# Nanobody edits against an Algiphilus 2Fe-2S protein

The target was a 2Fe-2S iron-sulfur cluster-binding protein from Algiphilus sp., or possibly one domain of it. The site spanned several strands and neighbouring loops, mixing hydrophobic and polar side chains.

Target sequence: MGKVIFIEADGNSRCLEAAEGQNLMQCAVDHLLPGIAGDCGGCCSCATCHAYVDPGWLAAAGVAGEEEQLMIEGAIEPQPNSRLLCQITMSKALDGVVIHLPEPAL

Starting nanobody: EVQLVESGGGLVQPGGSLRLSCAASGGTISTSTMGWFRQAPGKEREFVAAIYVEFGSTAYADSVKGRFTISADNSKNTAYLQMNSLKPEDTAVYYCAKWDYRLGYDWGQGTLVTVSS

Numbering is sequential along each chain rather than by antibody convention. All structures and binding changes were computed by a model that scored predicted interfaces, and none was measured. Each step edited the current lead, initially the starting nanobody, and was compared with it.

## Step 1: Ala59Leu

Ala59Leu in CDR2 was predicted to impair binding severely. The alanine had packed against target Trp57, and the variant could not be docked reliably, suggesting too little room for leucine.

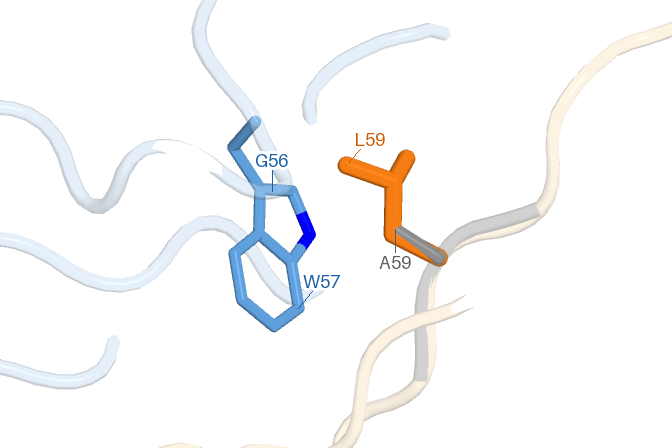
Ala59Leu overlaid on the earlier pose near target Gly56 and Trp57, with the old side chain gray, the new one orange and target residues blue. These views use one predicted model apiece and draw its polar contacts as dashes; the text follows the consensus of the predictions, so the two can differ.

## Step 2: Phe55Trp/Trp99Tyr/Tyr101Phe

Predicted affinity increased with Phe55Trp/Trp99Tyr/Tyr101Phe, which became the current lead. In CDR2, Trp55 kept the packing on target Ile5 and Cys15 and added a hydrogen bond to Ser13. In CDR3, Tyr99 still lay against target Pro55 and His100 but now hydrogen-bonded to Asn81. Phe101 lost a backbone bond to target Gln79 and gained packing on His100. Aromatics with well-placed polar groups may have helped, although no edit was isolated.

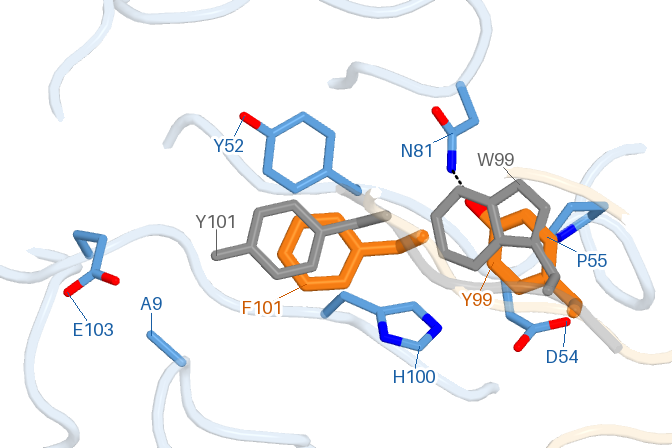
Trp99Tyr and Tyr101Phe near target Tyr52, Pro55, Asn81 and His100.

## Step 3: Thr31Arg

Thr31Arg in CDR1 was expected to enhance affinity and was kept. The threonine had made no stable contact, whereas arginine packed on target Gly11 and hydrogen-bonded to Asn12. Its length probably brought this loop within reach.

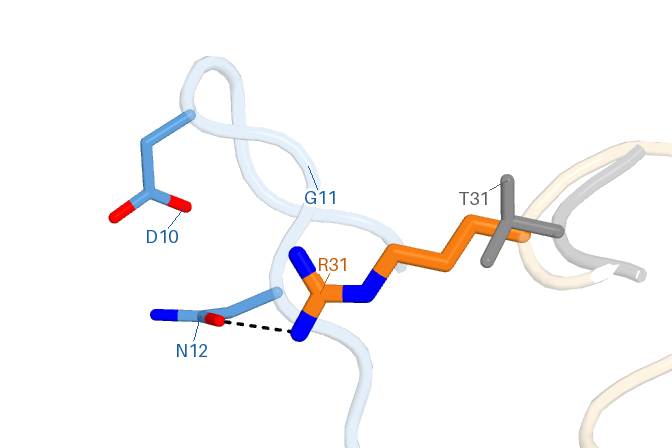
Thr31Arg beside target Asp10, Gly11 and Asn12.

## Step 4: Ser57Val/Gly104Glu

Ser57Val/Gly104Glu was superior by the score and became the current lead. In CDR2, Val57 gave up serine's hydrogen bond to the target Gly96 backbone but extended its packing to Ile5 and Trp57, plausibly suiting this hydrophobic patch. CDR3 position 104 had no lasting contact before or after. Nearby, binder Phe101 moved to target Asp10 and Gly11, while binder Leu103 took over its contact with target Tyr52.

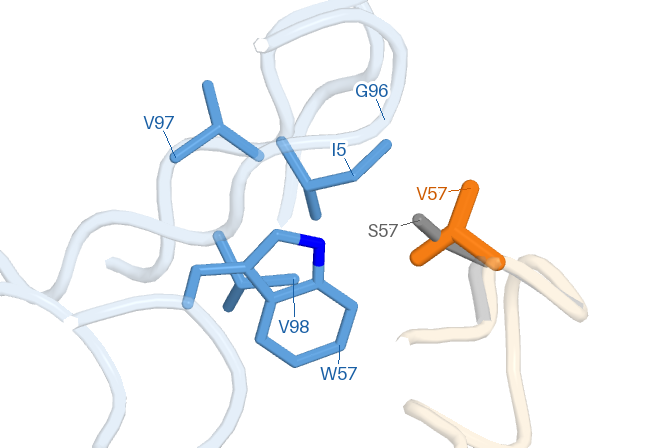
Ser57Val among target Ile5, Trp57, Gly96 and Val98.

## Step 5: Thr33Asp

The predicted effect of Thr33Asp in CDR1 was strongly negative. Threonine had hydrogen-bonded to target Asp54, and aspartate instead placed a like charge beside it. Repulsion probably outweighed a new bond to target His100, and binder Tyr99 also lost its bond to target Asn81.

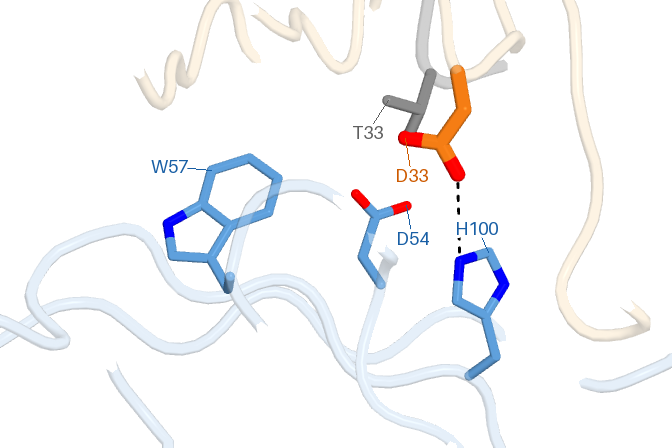
Thr33Asp near target Asp54, Trp57 and His100.

## Step 6: Glu54Thr/Trp55Gln/Tyr105Met

Predicted affinity fell sharply with Glu54Thr/Trp55Gln/Tyr105Met. Binder Glu54 and Trp55 had both hydrogen-bonded to target Ser13, and Tyr105 in CDR3 had rested on target Pro55. No credible complex emerged, perhaps partly because glutamine could not replace tryptophan's broad packing surface.

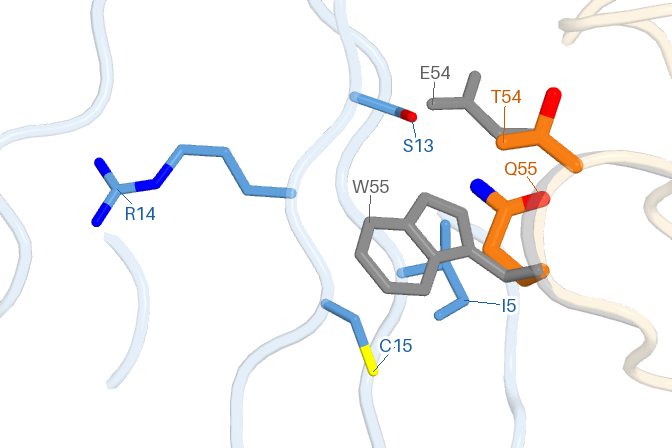
Trp55Gln and Glu54Thr overlaid on the earlier pose near target Ile5, Ser13, Arg14 and Cys15.

## Step 7: Arg31Tyr/Thr33Gln/Leu103Gln

Arg31Tyr/Thr33Gln/Leu103Gln was far inferior by the score. It replaced the residues bonded to target Asn12 and Asp54, and put a polar amide where leucine had met target Tyr52 and His100. The binding mode was unresolved, leaving the cause uncertain.

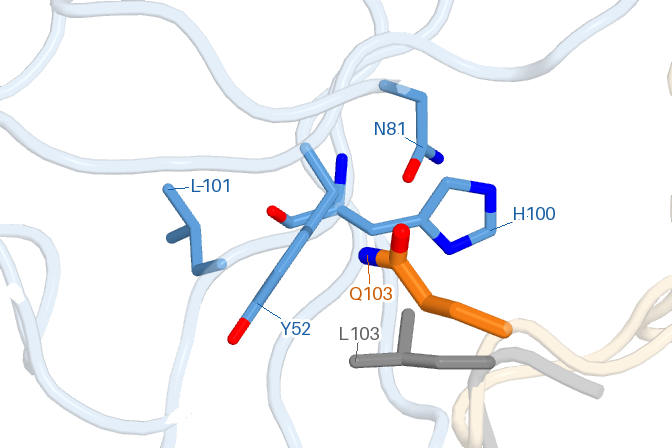
Leu103Gln overlaid on the earlier pose near target Tyr52, Asn81 and His100.

## Step 8: Tyr52Arg/Glu54Phe

Tyr52Arg/Glu54Phe in CDR2 was expected to reduce affinity greatly. Binder Tyr52 had covered target Ile5, Ile7 and Val98, a poor setting for a charge, and phenylalanine could not reproduce glutamate's bond to target Ser13. Either might explain why the model found no dependable pose.

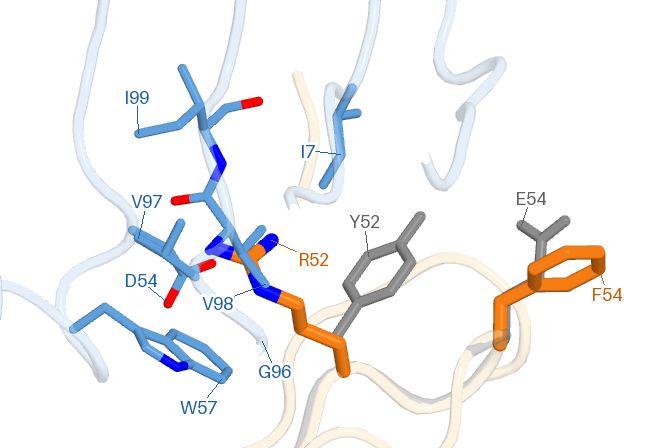
Tyr52Arg and Glu54Phe overlaid on the earlier pose near target Ile7, Trp57 and Val98.

## Step 9: Asp100Ile/Phe101Asn/Leu103Phe

Asp100Ile/Phe101Asn/Leu103Phe in CDR3 was predicted to impair binding markedly. Binder Asp100 had only grazed target His100, but Phe101 had lain along target Ala9 to Gly11, and Leu103 against target Tyr52 and His100. Losing one ring and adding another may have disturbed that fit, although the variant's placement was too uncertain to tell.

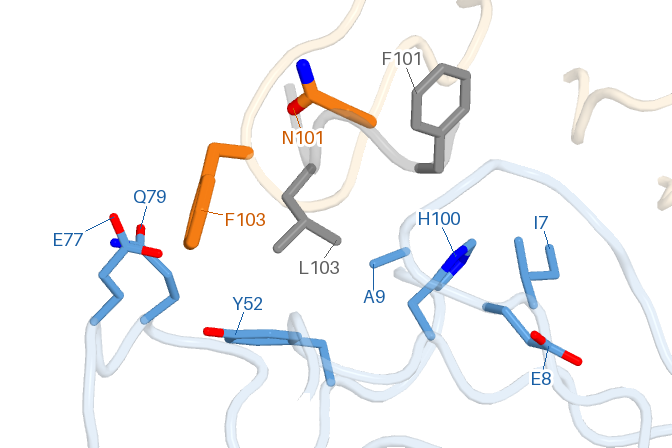
Leu103Phe and Phe101Asn near target Ala9, Tyr52 and His100.

## Step 10: Thr33Ser/Phe101Tyr/Tyr105Leu

The predicted effect of Thr33Ser/Phe101Tyr/Tyr105Leu was positive, making it the current lead. Ser33 retained the hydrogen bond to target Asp54, and Tyr101 remained on target Asp10 and Gly11, though no longer on Ala9. Leu105 lost the contact with target Pro55. These contacts did not explain the gain.

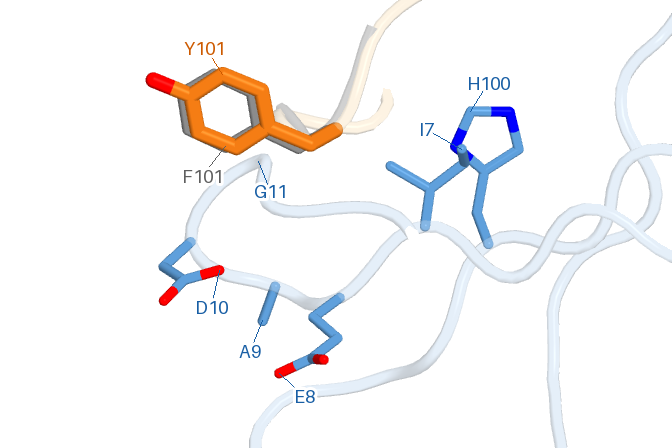
Phe101Tyr near target Ala9, Asp10 and Gly11.

## Step 11: Arg31Thr/Val53Ile

Predicted affinity decreased steeply with Arg31Thr/Val53Ile. Thr31 lost arginine's contacts with target Gly11 and Asn12, while CDR2 position 53 made no persistent contact as either residue. Binder Tyr99 also disengaged from target Asn81 and His100.

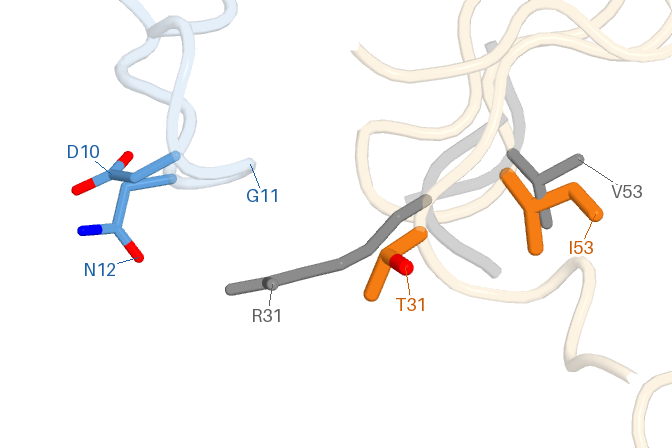
Arg31Thr and Val53Ile, with target Asp10, Gly11 and Asn12.

## Step 12: Arg31Thr

Arg31Thr alone was also far inferior by the score. Threonine merely brushed target Gly11, the bond to Asn12 disappeared, and binder Tyr99 again left target Asn81 and His100. This edit could therefore account for the preceding result, and arginine may have steadied the wider interface.

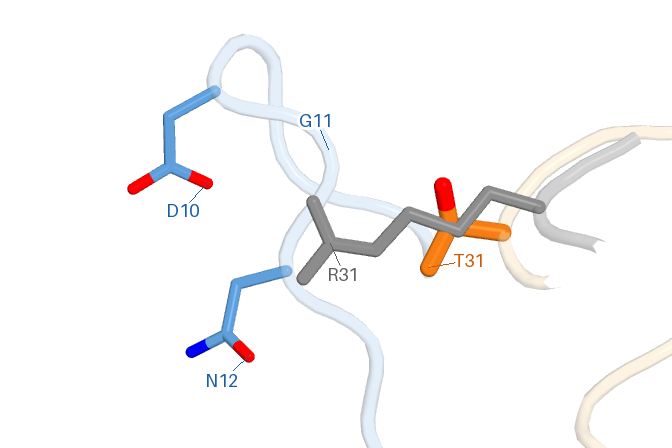
Arg31Thr near target Asp10, Gly11 and Asn12.

## Step 13: Ala50Thr/Thr58Asp/Tyr99Asn

Ala50Thr/Thr58Asp/Tyr99Asn was expected to reduce affinity substantially. In CDR2, Thr50 still packed on target Trp57, but position 58 lost its marginal contact there and binder Val57 also lost touch with it. Asn99 hydrogen-bonded to target Asp54 and His100 rather than Asn81. Those bonds apparently did not offset the reduced packing.

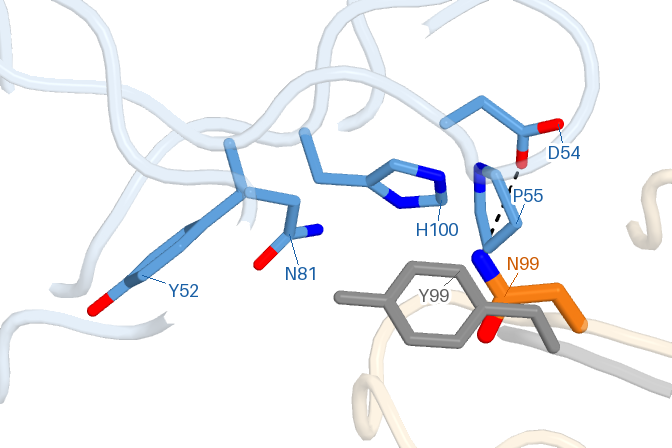
Tyr99Asn among target Asp54, Pro55, Asn81 and His100.

## Step 14: Arg31Lys/Val57Leu/Tyr101Arg

The predicted effect of Arg31Lys/Val57Leu/Tyr101Arg was heavily negative, and no trustworthy pose was obtained. Lysine kept the charge but lacked the guanidinium group of the residue bonded to target Asn12. Leucine added bulk by target Trp57, and Arg101 removed the ring from target Asp10 and Gly11. Their effects could not be separated.

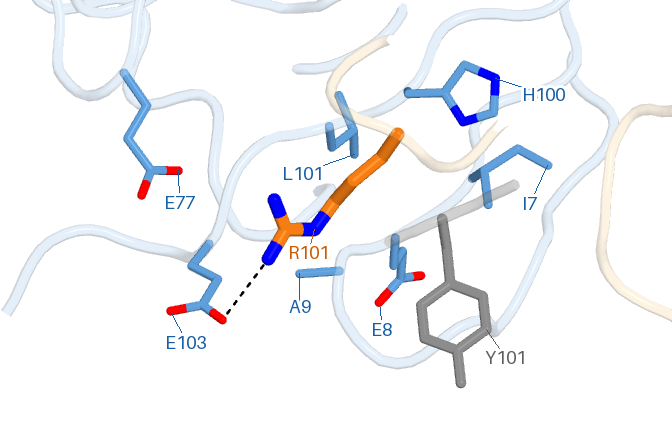
Tyr101Arg near target Glu8, Ala9, His100 and Glu103.

## Step 15: Arg31Leu/Ser33Arg/Thr58Trp

Arg31Leu/Ser33Arg/Thr58Trp was predicted to impair binding greatly. Leu31 lost the hold on target Gly11 and Asn12, and Trp58, like threonine, scarcely reached target Trp57. Arg33 did not pair with target Asp54, instead packing on Ile7 and bonding to Ser13 and the Gly11 backbone. The nanobody shifted, possibly because arginine was too long for serine's place.

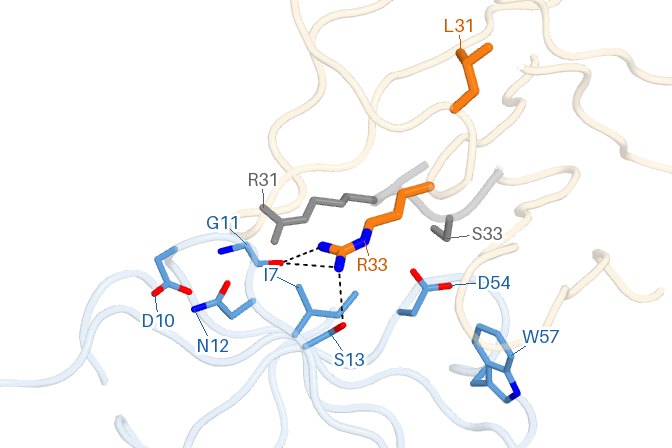
Ser33Arg and Arg31Leu near target Ile7, Gly11, Ser13 and Asp54.

## Step 16: Trp55Phe/Val57Ser/Tyr99Glu

Predicted affinity dropped considerably with Trp55Phe/Val57Ser/Tyr99Glu. Phe55 kept its packing but lost the hydrogen bond to target Ser13, and Ser57 traded contact with target Ile5 and Trp57 for a backbone bond at Gly96. Glu99 bonded to the target Gly56 backbone but sat close to target Asp54, where repulsion probably added to the loss.

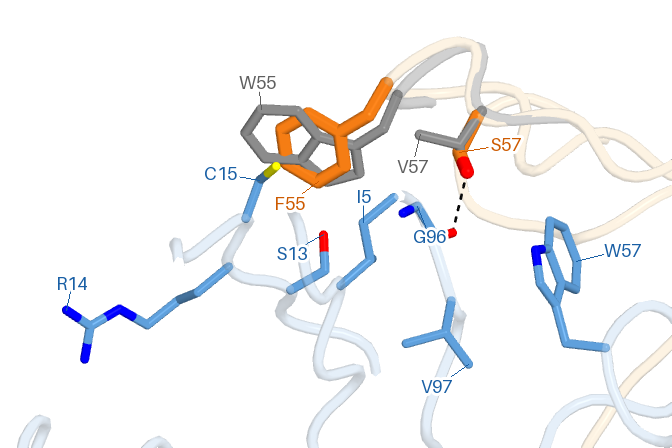
Trp55Phe and Val57Ser near target Ile5, Ser13, Trp57 and Gly96.

## Step 17: Tyr52Asp/Tyr99Thr/Tyr101Met

Tyr52Asp/Tyr99Thr/Tyr101Met was far inferior by the score and could not be positioned convincingly. It removed the rings lying on target Ile5, Ile7 and Val98, on Pro55 and His100, and on Asp10 and Gly11. The lost packing, together with a charge facing the hydrophobic strands, was a likely cause.

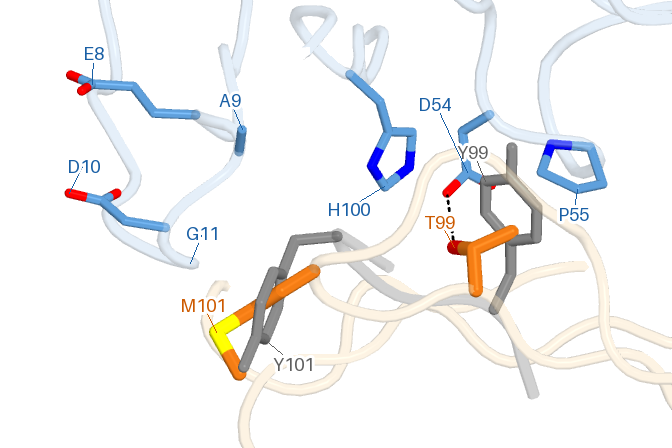
Tyr99Thr and Tyr101Met near target Asp10, Gly11, Pro55 and His100.

## Step 18: Tyr99Leu

Tyr99Leu was expected to reduce affinity, though less than the other rejected edits. Leucine preserved packing on target Pro55 and His100 but lost the Asp54 contact and the hydrogen bond to Asn81. Hydrophobic bulk thus seemed to supply only part of tyrosine's contribution.

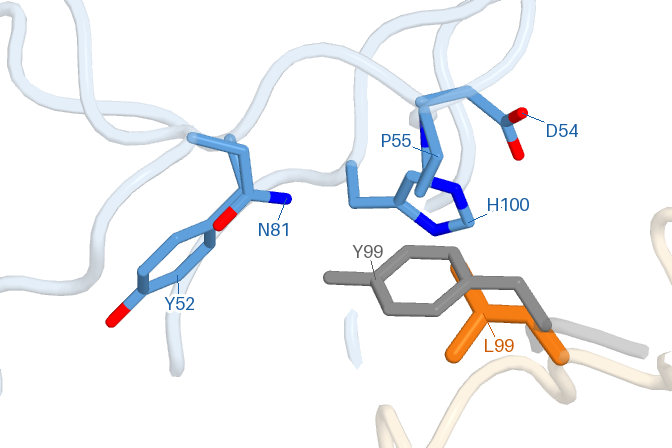
Tyr99Leu among target Asp54, Pro55, Asn81 and His100.

## Final design and target preferences

The best design came from step 10 and carried Thr31Arg/Thr33Ser/Phe55Trp/Ser57Val/Trp99Tyr/Gly104Glu/Tyr105Leu, with position 101 back at tyrosine. It was far superior to the start by the score, and its interface was modelled with confidence.

Final sequence: EVQLVESGGGLVQPGGSLRLSCAASGGTISRSSMGWFRQAPGKEREFVAAIYVEWGVTAYADSVKGRFTISADNSKNTAYLQMNSLKPEDTAVYYCAKYDYRLELDWGQGTLVTVSS

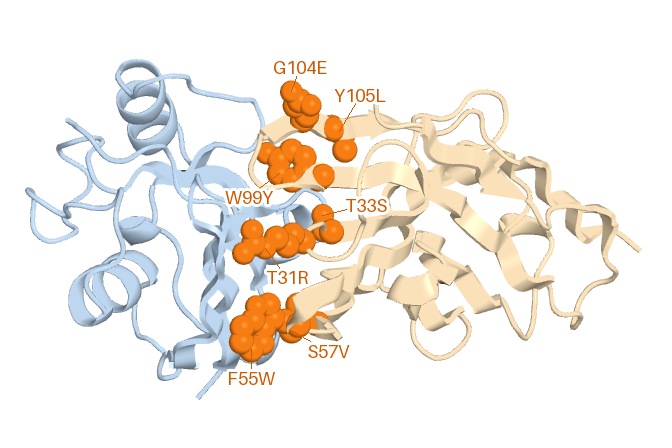
The final complex, with the target pale blue, the binder pale orange and side chains differing from the start as orange spheres.

Single edits gave the clearest guidance. The predictions favored arginine at binder position 31 to reach target Gly11 and Asn12, and tyrosine at 99 to combine packing on target Pro55 and His100 with a hydrogen bond to Asn81. They also favored small residues: serine or threonine at 33 facing target Asp54, and alanine at 59 against target Trp57.

Combined edits suggested, less firmly, a preference for binder Tyr52, Trp55 and Val57 over the hydrophobic surface around target Ile5, with Glu54 and Trp55 bonding to target Ser13. The better-scoring designs also kept an aromatic ring at binder position 101, by target Asp10 and Gly11, and leucine at 103, by target Tyr52 and His100.

The predictions argued against acidic side chains beside target Asp54, charges on the hydrophobic strands, added bulk at binder positions 33 and 59, and small polar replacements for the interface aromatics.